# A nanobody on the strands and loops of a glyoxalase-domain protein

The surface covered by this nanobody combined largely hydrophobic strands with loops bearing aromatic and charged side chains. It belonged to a glyoxalase/fosfomycin resistance/dioxygenase domain-containing protein from Lewinellaceae.

Target sequence: MTESTINPAMATRWIEIPVSDFDRGKQFYEQVFQTDIEVIELGDLRMGTFKDSSVAICHHPQFYFPAKEGMIVYFKAAEDMEAMQNRVVAAGGEILIPWRVISPEQGSMALFLDSEGNRVGVRS

Starting nanobody: QVQLVESGGGLVQAGASLRLSCAASGSISWADILYNGWYRQAPGKQRELVAAILNEFDDANYADSVKGRFTISRDRAKNMVYLQMNSLKPEDTAVYYCNFLYLVRNGLRLSWGQGTQVTVSS

Predicted structure:
Amino acid sequence: MTESTINPAMATRWIEIPVSDFDRGKQFYEQVFQTDIEVIELGDLRMGTFKDSSVAICHHPQFYFPAKEGMIVYFKAAEDMEAMQNRVVAAGGEILIPWRVISPEQGSMALFLDSEGNRVGVRS
Amino acid sequence: QVQLVESGGGLVQAGASLRLSCAASGSISWADILYNGWYRQAPGKQRELVAAILNEFDDANYADSVKGRFTISRDRAKNMVYLQMNSLKPEDTAVYYCNFLYLVRNGLRLSWGQGTQVTVSS
């Protein structure tokens, strides 16, 4: 018998990262995560999807507002976290918790502010 | 993959009404649909937005040229999106396209219909 260890009720379907300046947000995430973002524009809605993922940056003047307080998404850490943290700052973000070991069992983490003011994490 | 088919176009006189329908086929949950839109393209012109609903927020918006005359709506039970077009004018003559923006397992997909012709004679 093969059973999933993921609770299906809590499986992540879709993640939206609000951005107030779409081009700035796109540039930040492309630079920091070294990935390309595909853009979809439909009237006042602009979405940038990360390749092969369930994540997008989203802009709409009435419905997407960055916030420092709220839910935090943790992405996979880069292999060279000193370099990644430098890219965060260079792209207009801010390091809130520098890369650190949590424990041998839990791995390591960092927390930063993206160019839009959202808190975003990375973990190993 | 979602297939979209528009219907309800035709030749009408100025001042008449038409109701366009956009049927979605294939497996789709309305919870996965983020955006439904109607666009039009007249000969020699660029395609333009006519009406759209941003589904998550139930927010409908319209091109200025159709405000008050056109209404976008949905029937989730029938997997249908509609464009009610009242007080039609010759300048509304165009091919009308619907589109759906929806979630798939590895991102977003934007699907377009093949279009339906609306011709408004004076």
């Amino acid at each position: 018998m093969t059973e999933s260890t993921i609770n299906p009720a809590m499986a992540t379907r879709w993640i939206e990262i609000p951005v107030s300046d779409f081009d700035r947000g796109k540039q930040f995430y492309e630079q920091v995560f070294q990935t390309d973002i595909e853009v979809i524009e439909l009237g006042d809605l602009r979405m940038g999807t990360f390749k092969d993922s369930s994540v997008a940056i989203c802009h709409h003047p009435q419905f997407y507002f960055p916030a420092k307080e709220g839910m935090i998404v943790y992405f996979k850490a880069a292999e060279d976290m000193e370099a990644m943290q430098n890219r965060v700052v260079a792209a207009g973000g801010e390091i809130l918790i520098p890369w650190r070991v949590i424990s041998p069992e839990q791995g390591s983490m960092a927390l930063f502010l993206d160019s839009e003011g959202n808190r975003v994490g990375v973990r190993s | 993959q979602v297939q979209l088919v528009e219907s309800g176009g035709g030749l009408v006189q100025a001042g008449a009404s038409l109701r366009l329908s956009c049927a979605a086929s294939g497996s789709i949950s309305w919870a996965d649909i983020l955006y439904n839109g109607w666009y039009r393209q007249a000969p020699g012109k660029q395609r333009e937005l006519v009406a759209a609903i941003l589904n998550e927020f139930d927010d409908a918006n319209y091109a200025d040229s159709v405000k008050g005359r056109f209404t976008i709506s949905r029937d989730r039970a029938k997997n249908m999106v509609y464009l009610q077009m009242n007080s039609l004018k010759p300048e509304d003559t165009a091919v009308y396209y619907c589109n759906f923006l929806y979630l798939v397992r590895n991102g977003l997909r934007l699907s377009w219909g093949q279009g339906t012709q609306v011709t408004v004679s004076s």

Numbering runs sequentially along each chain, without an antibody scheme. All structures and binding effects here were calculated, and only experiments could confirm them. Each mutant was built from, and compared with, the working design, meaning the best one so far.

## CDR3 and the hydrophobic strands

The first mutant combined L101V, L103M and G107L. Binder L101 had rested on target I40 and L42, and L103 on target W14, while G107 had shared a backbone hydrogen bond with target S53. Predicted binding was reduced. No reliable pose emerged, leaving the cause open.

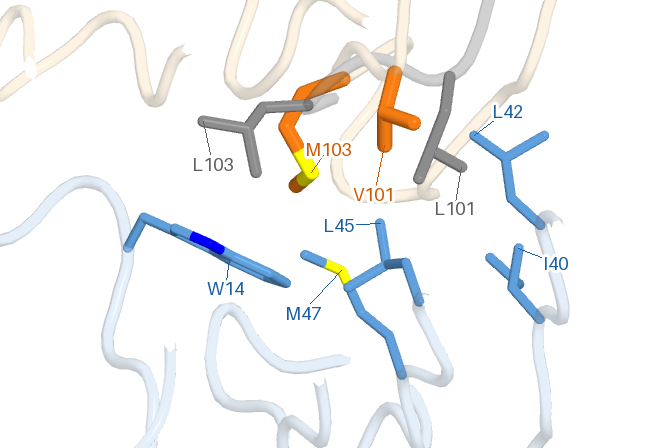
L101V and L103M near target W14, I40 and L42, with old side chains gray, new ones orange and target residues blue. Dashes in these pictures mark polar contacts in a single prediction; the description keeps to bonds found in a majority of the models.

Next came D32F, F57V and L108V. Binder D32 had formed a salt bridge with target R13, F57 had lain against target F63 and Y64, and L108 against target W14, I40, M47 and T49. This mutant underperformed in silico. Its placement was uncertain, but losing a charge pair and shrinking hydrophobic side chains could each have hurt.

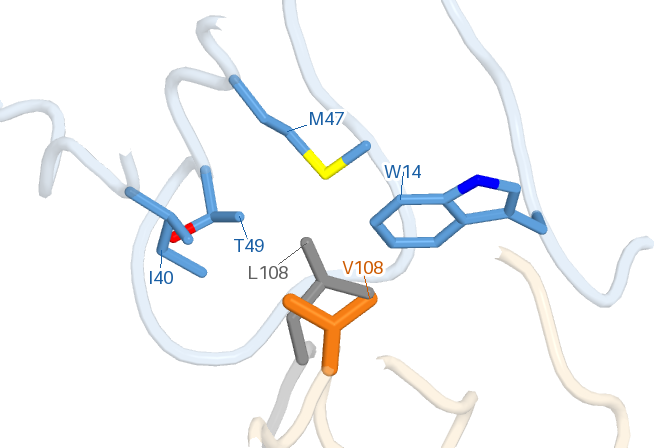
L108V among target W14, I40, M47 and T49.

Then came L34S, F57G and L103F. Binder L34 had grazed target W14 and M47, F57 had covered target F63 and Y64, and L103 had met target W14. The combination came out behind, without a convincing pose. Glycine, lacking a side chain, could hardly have stood in for the ring.

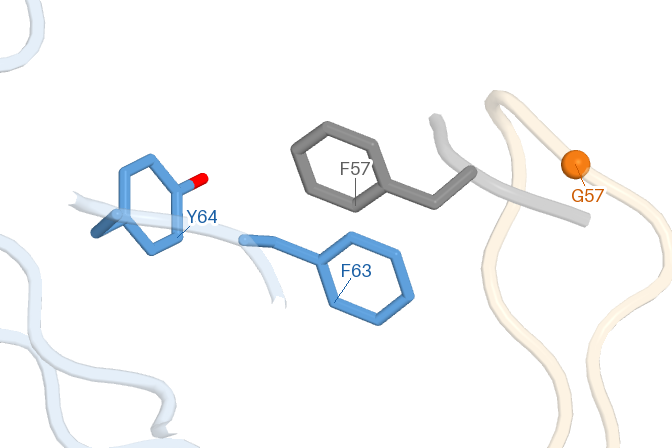
F57G by target F63 and Y64, with the mutant laid onto the earlier pose.

## CDR2 and its neighbors

E56R was paired with N106R. Binder E56 had sat near target E16, like charge beside like, and N106 had leaned on target D52. The pair was predicted to strengthen binding and became the working design. R56 formed a salt bridge with target E16 and a hydrogen bond to Y64, while R106 still touched target D52 and hydrogen-bonded to its backbone. Turning repulsion into attraction probably helped, although neither replacement was tested alone.

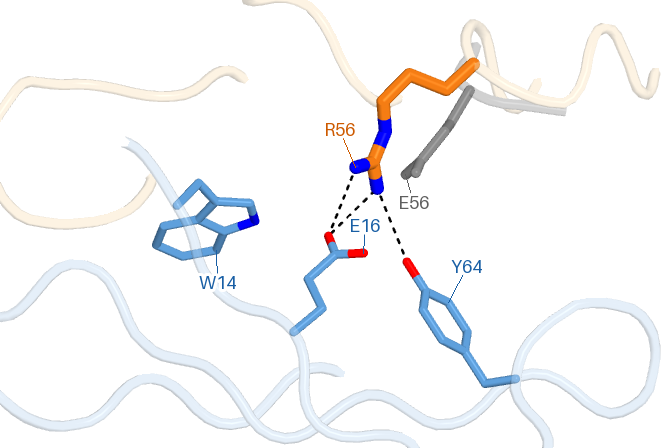
E56R beside target W14, E16 and Y64.

Y35W and D59H changed binder residues that had touched target L42 and F63, respectively. This mutant outperformed the working design in silico and replaced it. The partners stayed the same, so the contacts offered little explanation, though a broader ring and the removal of a carboxylate might suit such nonpolar neighbors.

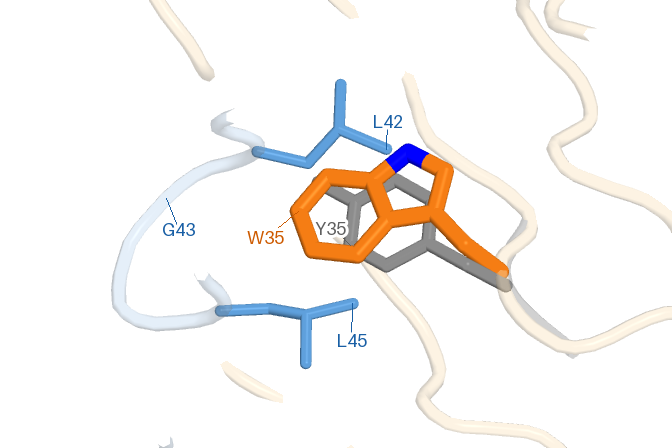
Y35W beside target L42, G43 and L45.

R56Y, F57L and R105Y followed. Binder R56 had engaged target E16 and Y64, F57 target F63 and Y64, and the backbone of R105 had hydrogen-bonded to target S54. Predicted binding was sharply reduced. No dependable pose was found, but tyrosine could not have preserved the salt bridge.

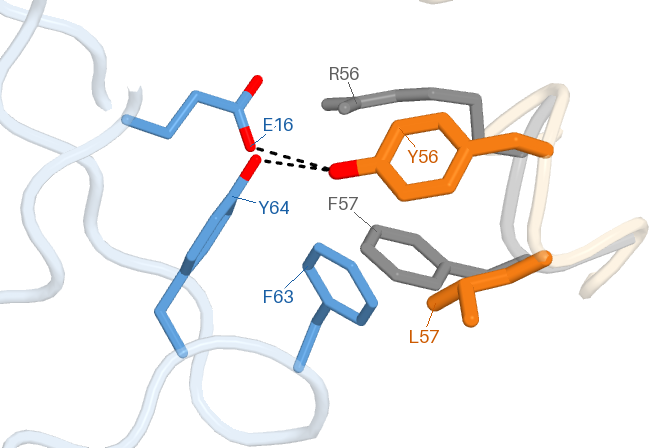
R56Y and F57L near target E16, F63 and Y64.

## The nonpolar contacts

L34Y, L101F and L103Y put rings in place of binder leucines that had touched target M47, I40 with L42, and W14, respectively. The mutant fell far behind in the prediction. It could not be placed with confidence; perhaps the rings were too bulky for these sites.

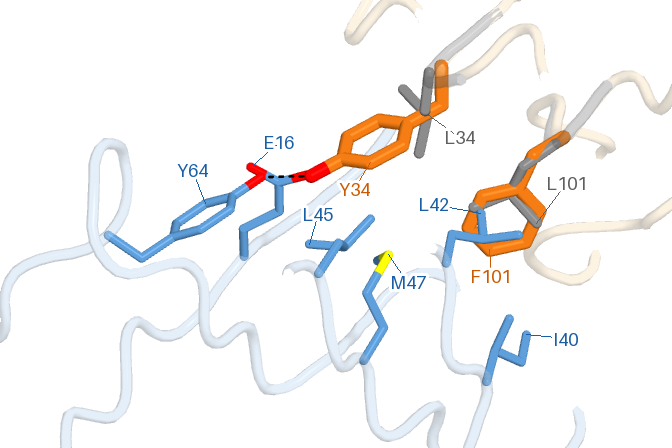
L101F and L34Y near target I40, L42, L45 and M47.

In the mutant carrying F57M, N61P and L110Q, the old residues had respectively covered target F63 and Y64, brushed D44 and rested on L42. These replacements were predicted to weaken binding greatly, and the pose was unresolved. A lost ring, a constrained backbone or a polar group facing leucine might have been responsible.

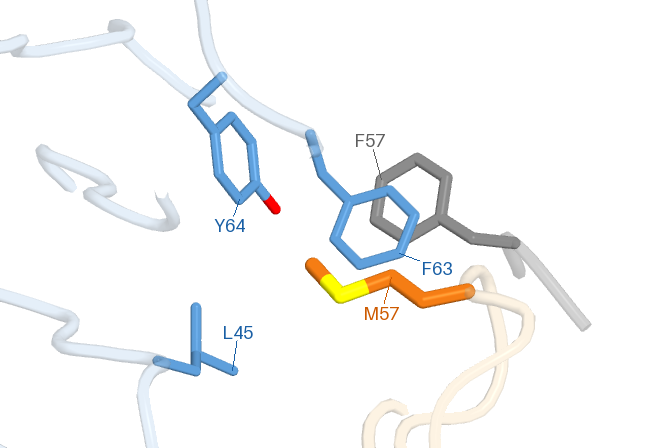
F57M near target L45, F63 and Y64.

## The polar loops

N36M came with R106S and G107R. Binder N36 had lacked a steady contact, R106 had lain against target D52, and G107 had bonded backbone to backbone with target S53. Predicted binding improved, and all three were carried forward. S106 touched target R13 and hydrogen-bonded to its backbone, R107 formed a salt bridge with target D52, and M36 made no lasting contact. Shifting the arginine along the loop may have matched the local charges better.

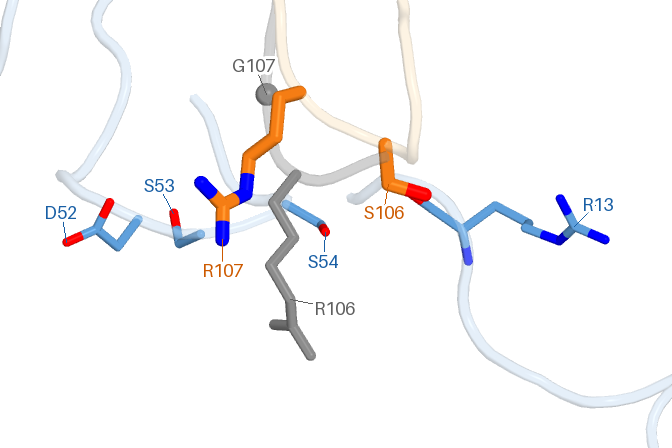
R106S and G107R by target R13, D52, S53 and S54, with the old binder laid onto the new pose.

## Across the three CDRs

W35Y, R56K and F57L altered the binder's contacts with target L42, with E16 and Y64, and with F63 and Y64, respectively. The mutant underperformed badly in silico. Y35 touched target L42 and L45 and hydrogen-bonded to the L42 backbone, and binder Y39 also reached L42. K56 kept the salt bridge and, like L57, touched target F63, but neither held Y64, and binder H59 lost F63. The salt bridge apparently could not compensate for a looser grip on the aromatic loop.

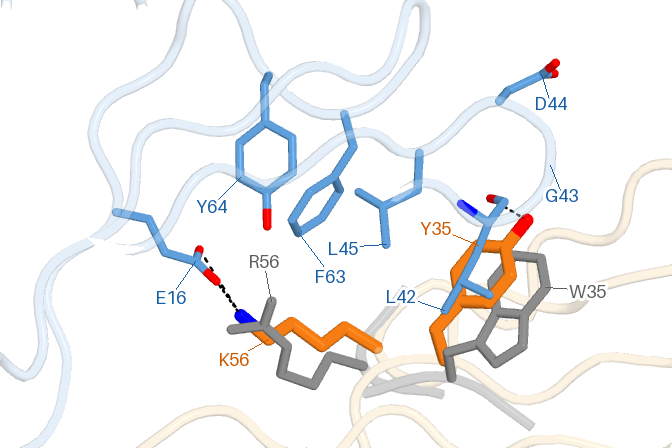
W35Y and R56K near target E16, L42, L45, F63 and Y64.

W30Y and A31N replaced CDR1 residues with no steady target contact. Predicted binding was essentially unchanged, and the pair was not kept. The new side chains also stayed clear of the target, which probably explained the indifference.

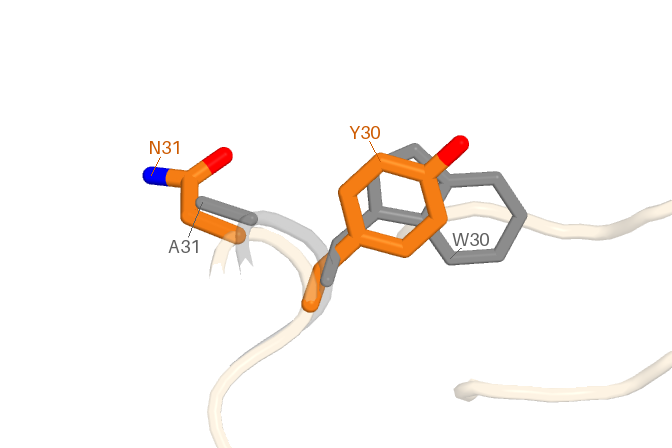
W30Y and A31N, with no target residue close enough to draw.

Next were R56A, H59Y and L108M. Binder R56 had held target E16 and Y64, H59 had met target F63, and L108 had nestled among target W14, I40, M47 and T49. Together they were predicted to diminish binding severely. Y59 retained its partner, but A56 lost contact and M108 kept only target W14 and T49. Binder L34 and S106 also stopped packing against target M47 and R13, suggesting a widespread loosening.

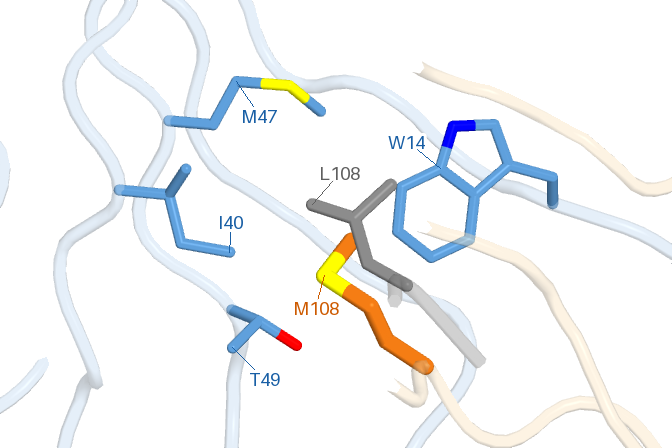
L108M among target W14, I40, M47 and T49.

W30Y returned with F57W and V104L. Of the old residues, only F57 had steadily touched the target, at F63 and Y64. This mutant came out ahead in the prediction and became the working design. W57 kept those partners, Y30 and L104 made no steady contact, and binder R107 now lay against target S53. The larger ring was a plausible contributor, though its effect was not isolated.

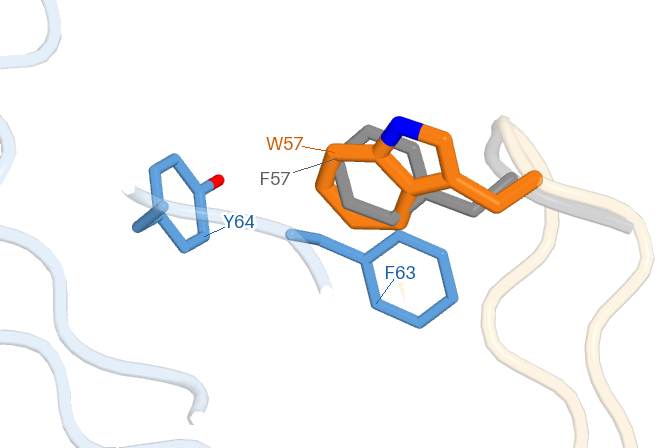
F57W against target F63 and Y64.

R107F was combined with L108Y. Binder R107 had touched target S53 and hydrogen-bonded to S54, while L108 had filled the space by target W14, I40, M47 and T49. Predicted binding dropped steeply, and no trustworthy pose remained. Phenylalanine offered no side-chain hydrogen bond, and tyrosine may have crowded the leucine's site.

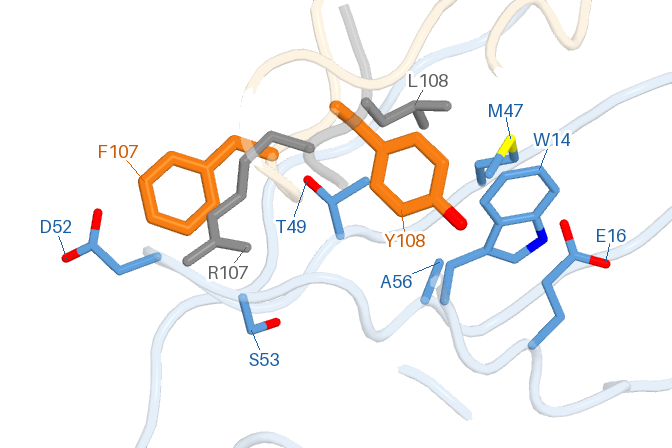
L108Y and R107F near target W14, M47, T49, D52 and S53.

L54V, N99H and L110I were tried together. Binder L54 had touched target H60 and F63, N99 had skimmed target L42, and L110 had covered target I40 and L42. The mutant trailed far behind in silico. V54 and H99 made no steady contact, I110 kept only target I40, and binder L108 lost target M47. Binder D32 gained a salt bridge with target R13, and Y39 a hydrogen bond to the target's E41 backbone, but these apparently could not offset the lost packing.

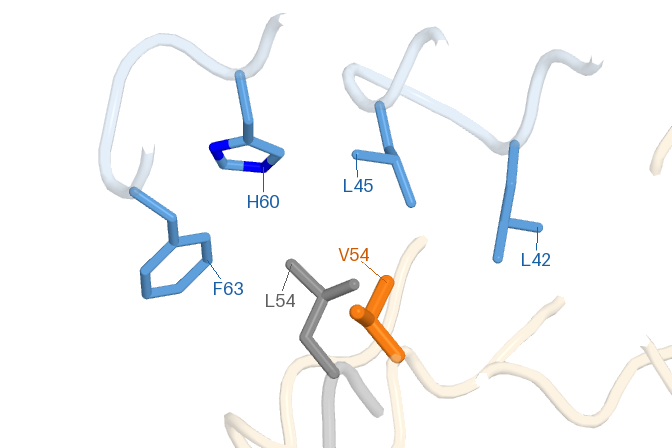
L54V near target L42, L45, H60 and F63.

## The whole interface

The best design carried W30Y, Y35W, N36M, E56R, F57W, D59H, V104L, N106S and G107R. It far outperformed the starting nanobody in silico, with a confidently modelled interface.

Final nanobody: QVQLVESGGGLVQAGASLRLSCAASGSISYADILWMGWYRQAPGKQRELVAAILNRWDHANYADSVKGRFTISRDRAKNMVYLQMNSLKPEDTAVYYCNFLYLLRSRLRLSWGQGTQVTVSS

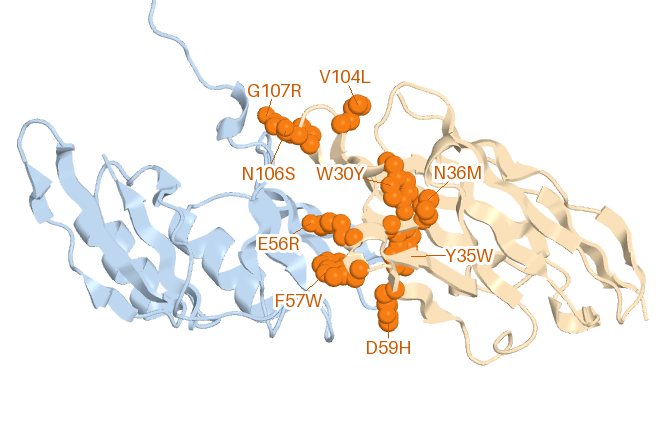
The final complex, with the target pale blue, the binder pale orange and side chains differing from the start as orange spheres.

Because replacements always came in groups, the preferences at single positions remained inferences. Over the hydrophobic patch, the predictions favored leucines: binder L34 on target M47, L101 and L110 on I40 and L42, L103 on W14, and L108 among W14, I40, M47 and T49. Binder W35 added cover on target L42.

At the aromatic loop, they favored a large ring at binder 57 against target F63 and Y64, flanked by binder L54 and H59, with arginine at binder 56 reaching target E16 and Y64. At the polar edge, they favored binder S106 beside target R13, and binder R107 by target S53 and S54, although its salt bridge with D52 did not persist in the final model.

The predictions argued against an acid facing target E16, a nonaromatic residue at binder 57, and reshaping the contact leucines, even with replacements as mild as valine, isoleucine or methionine.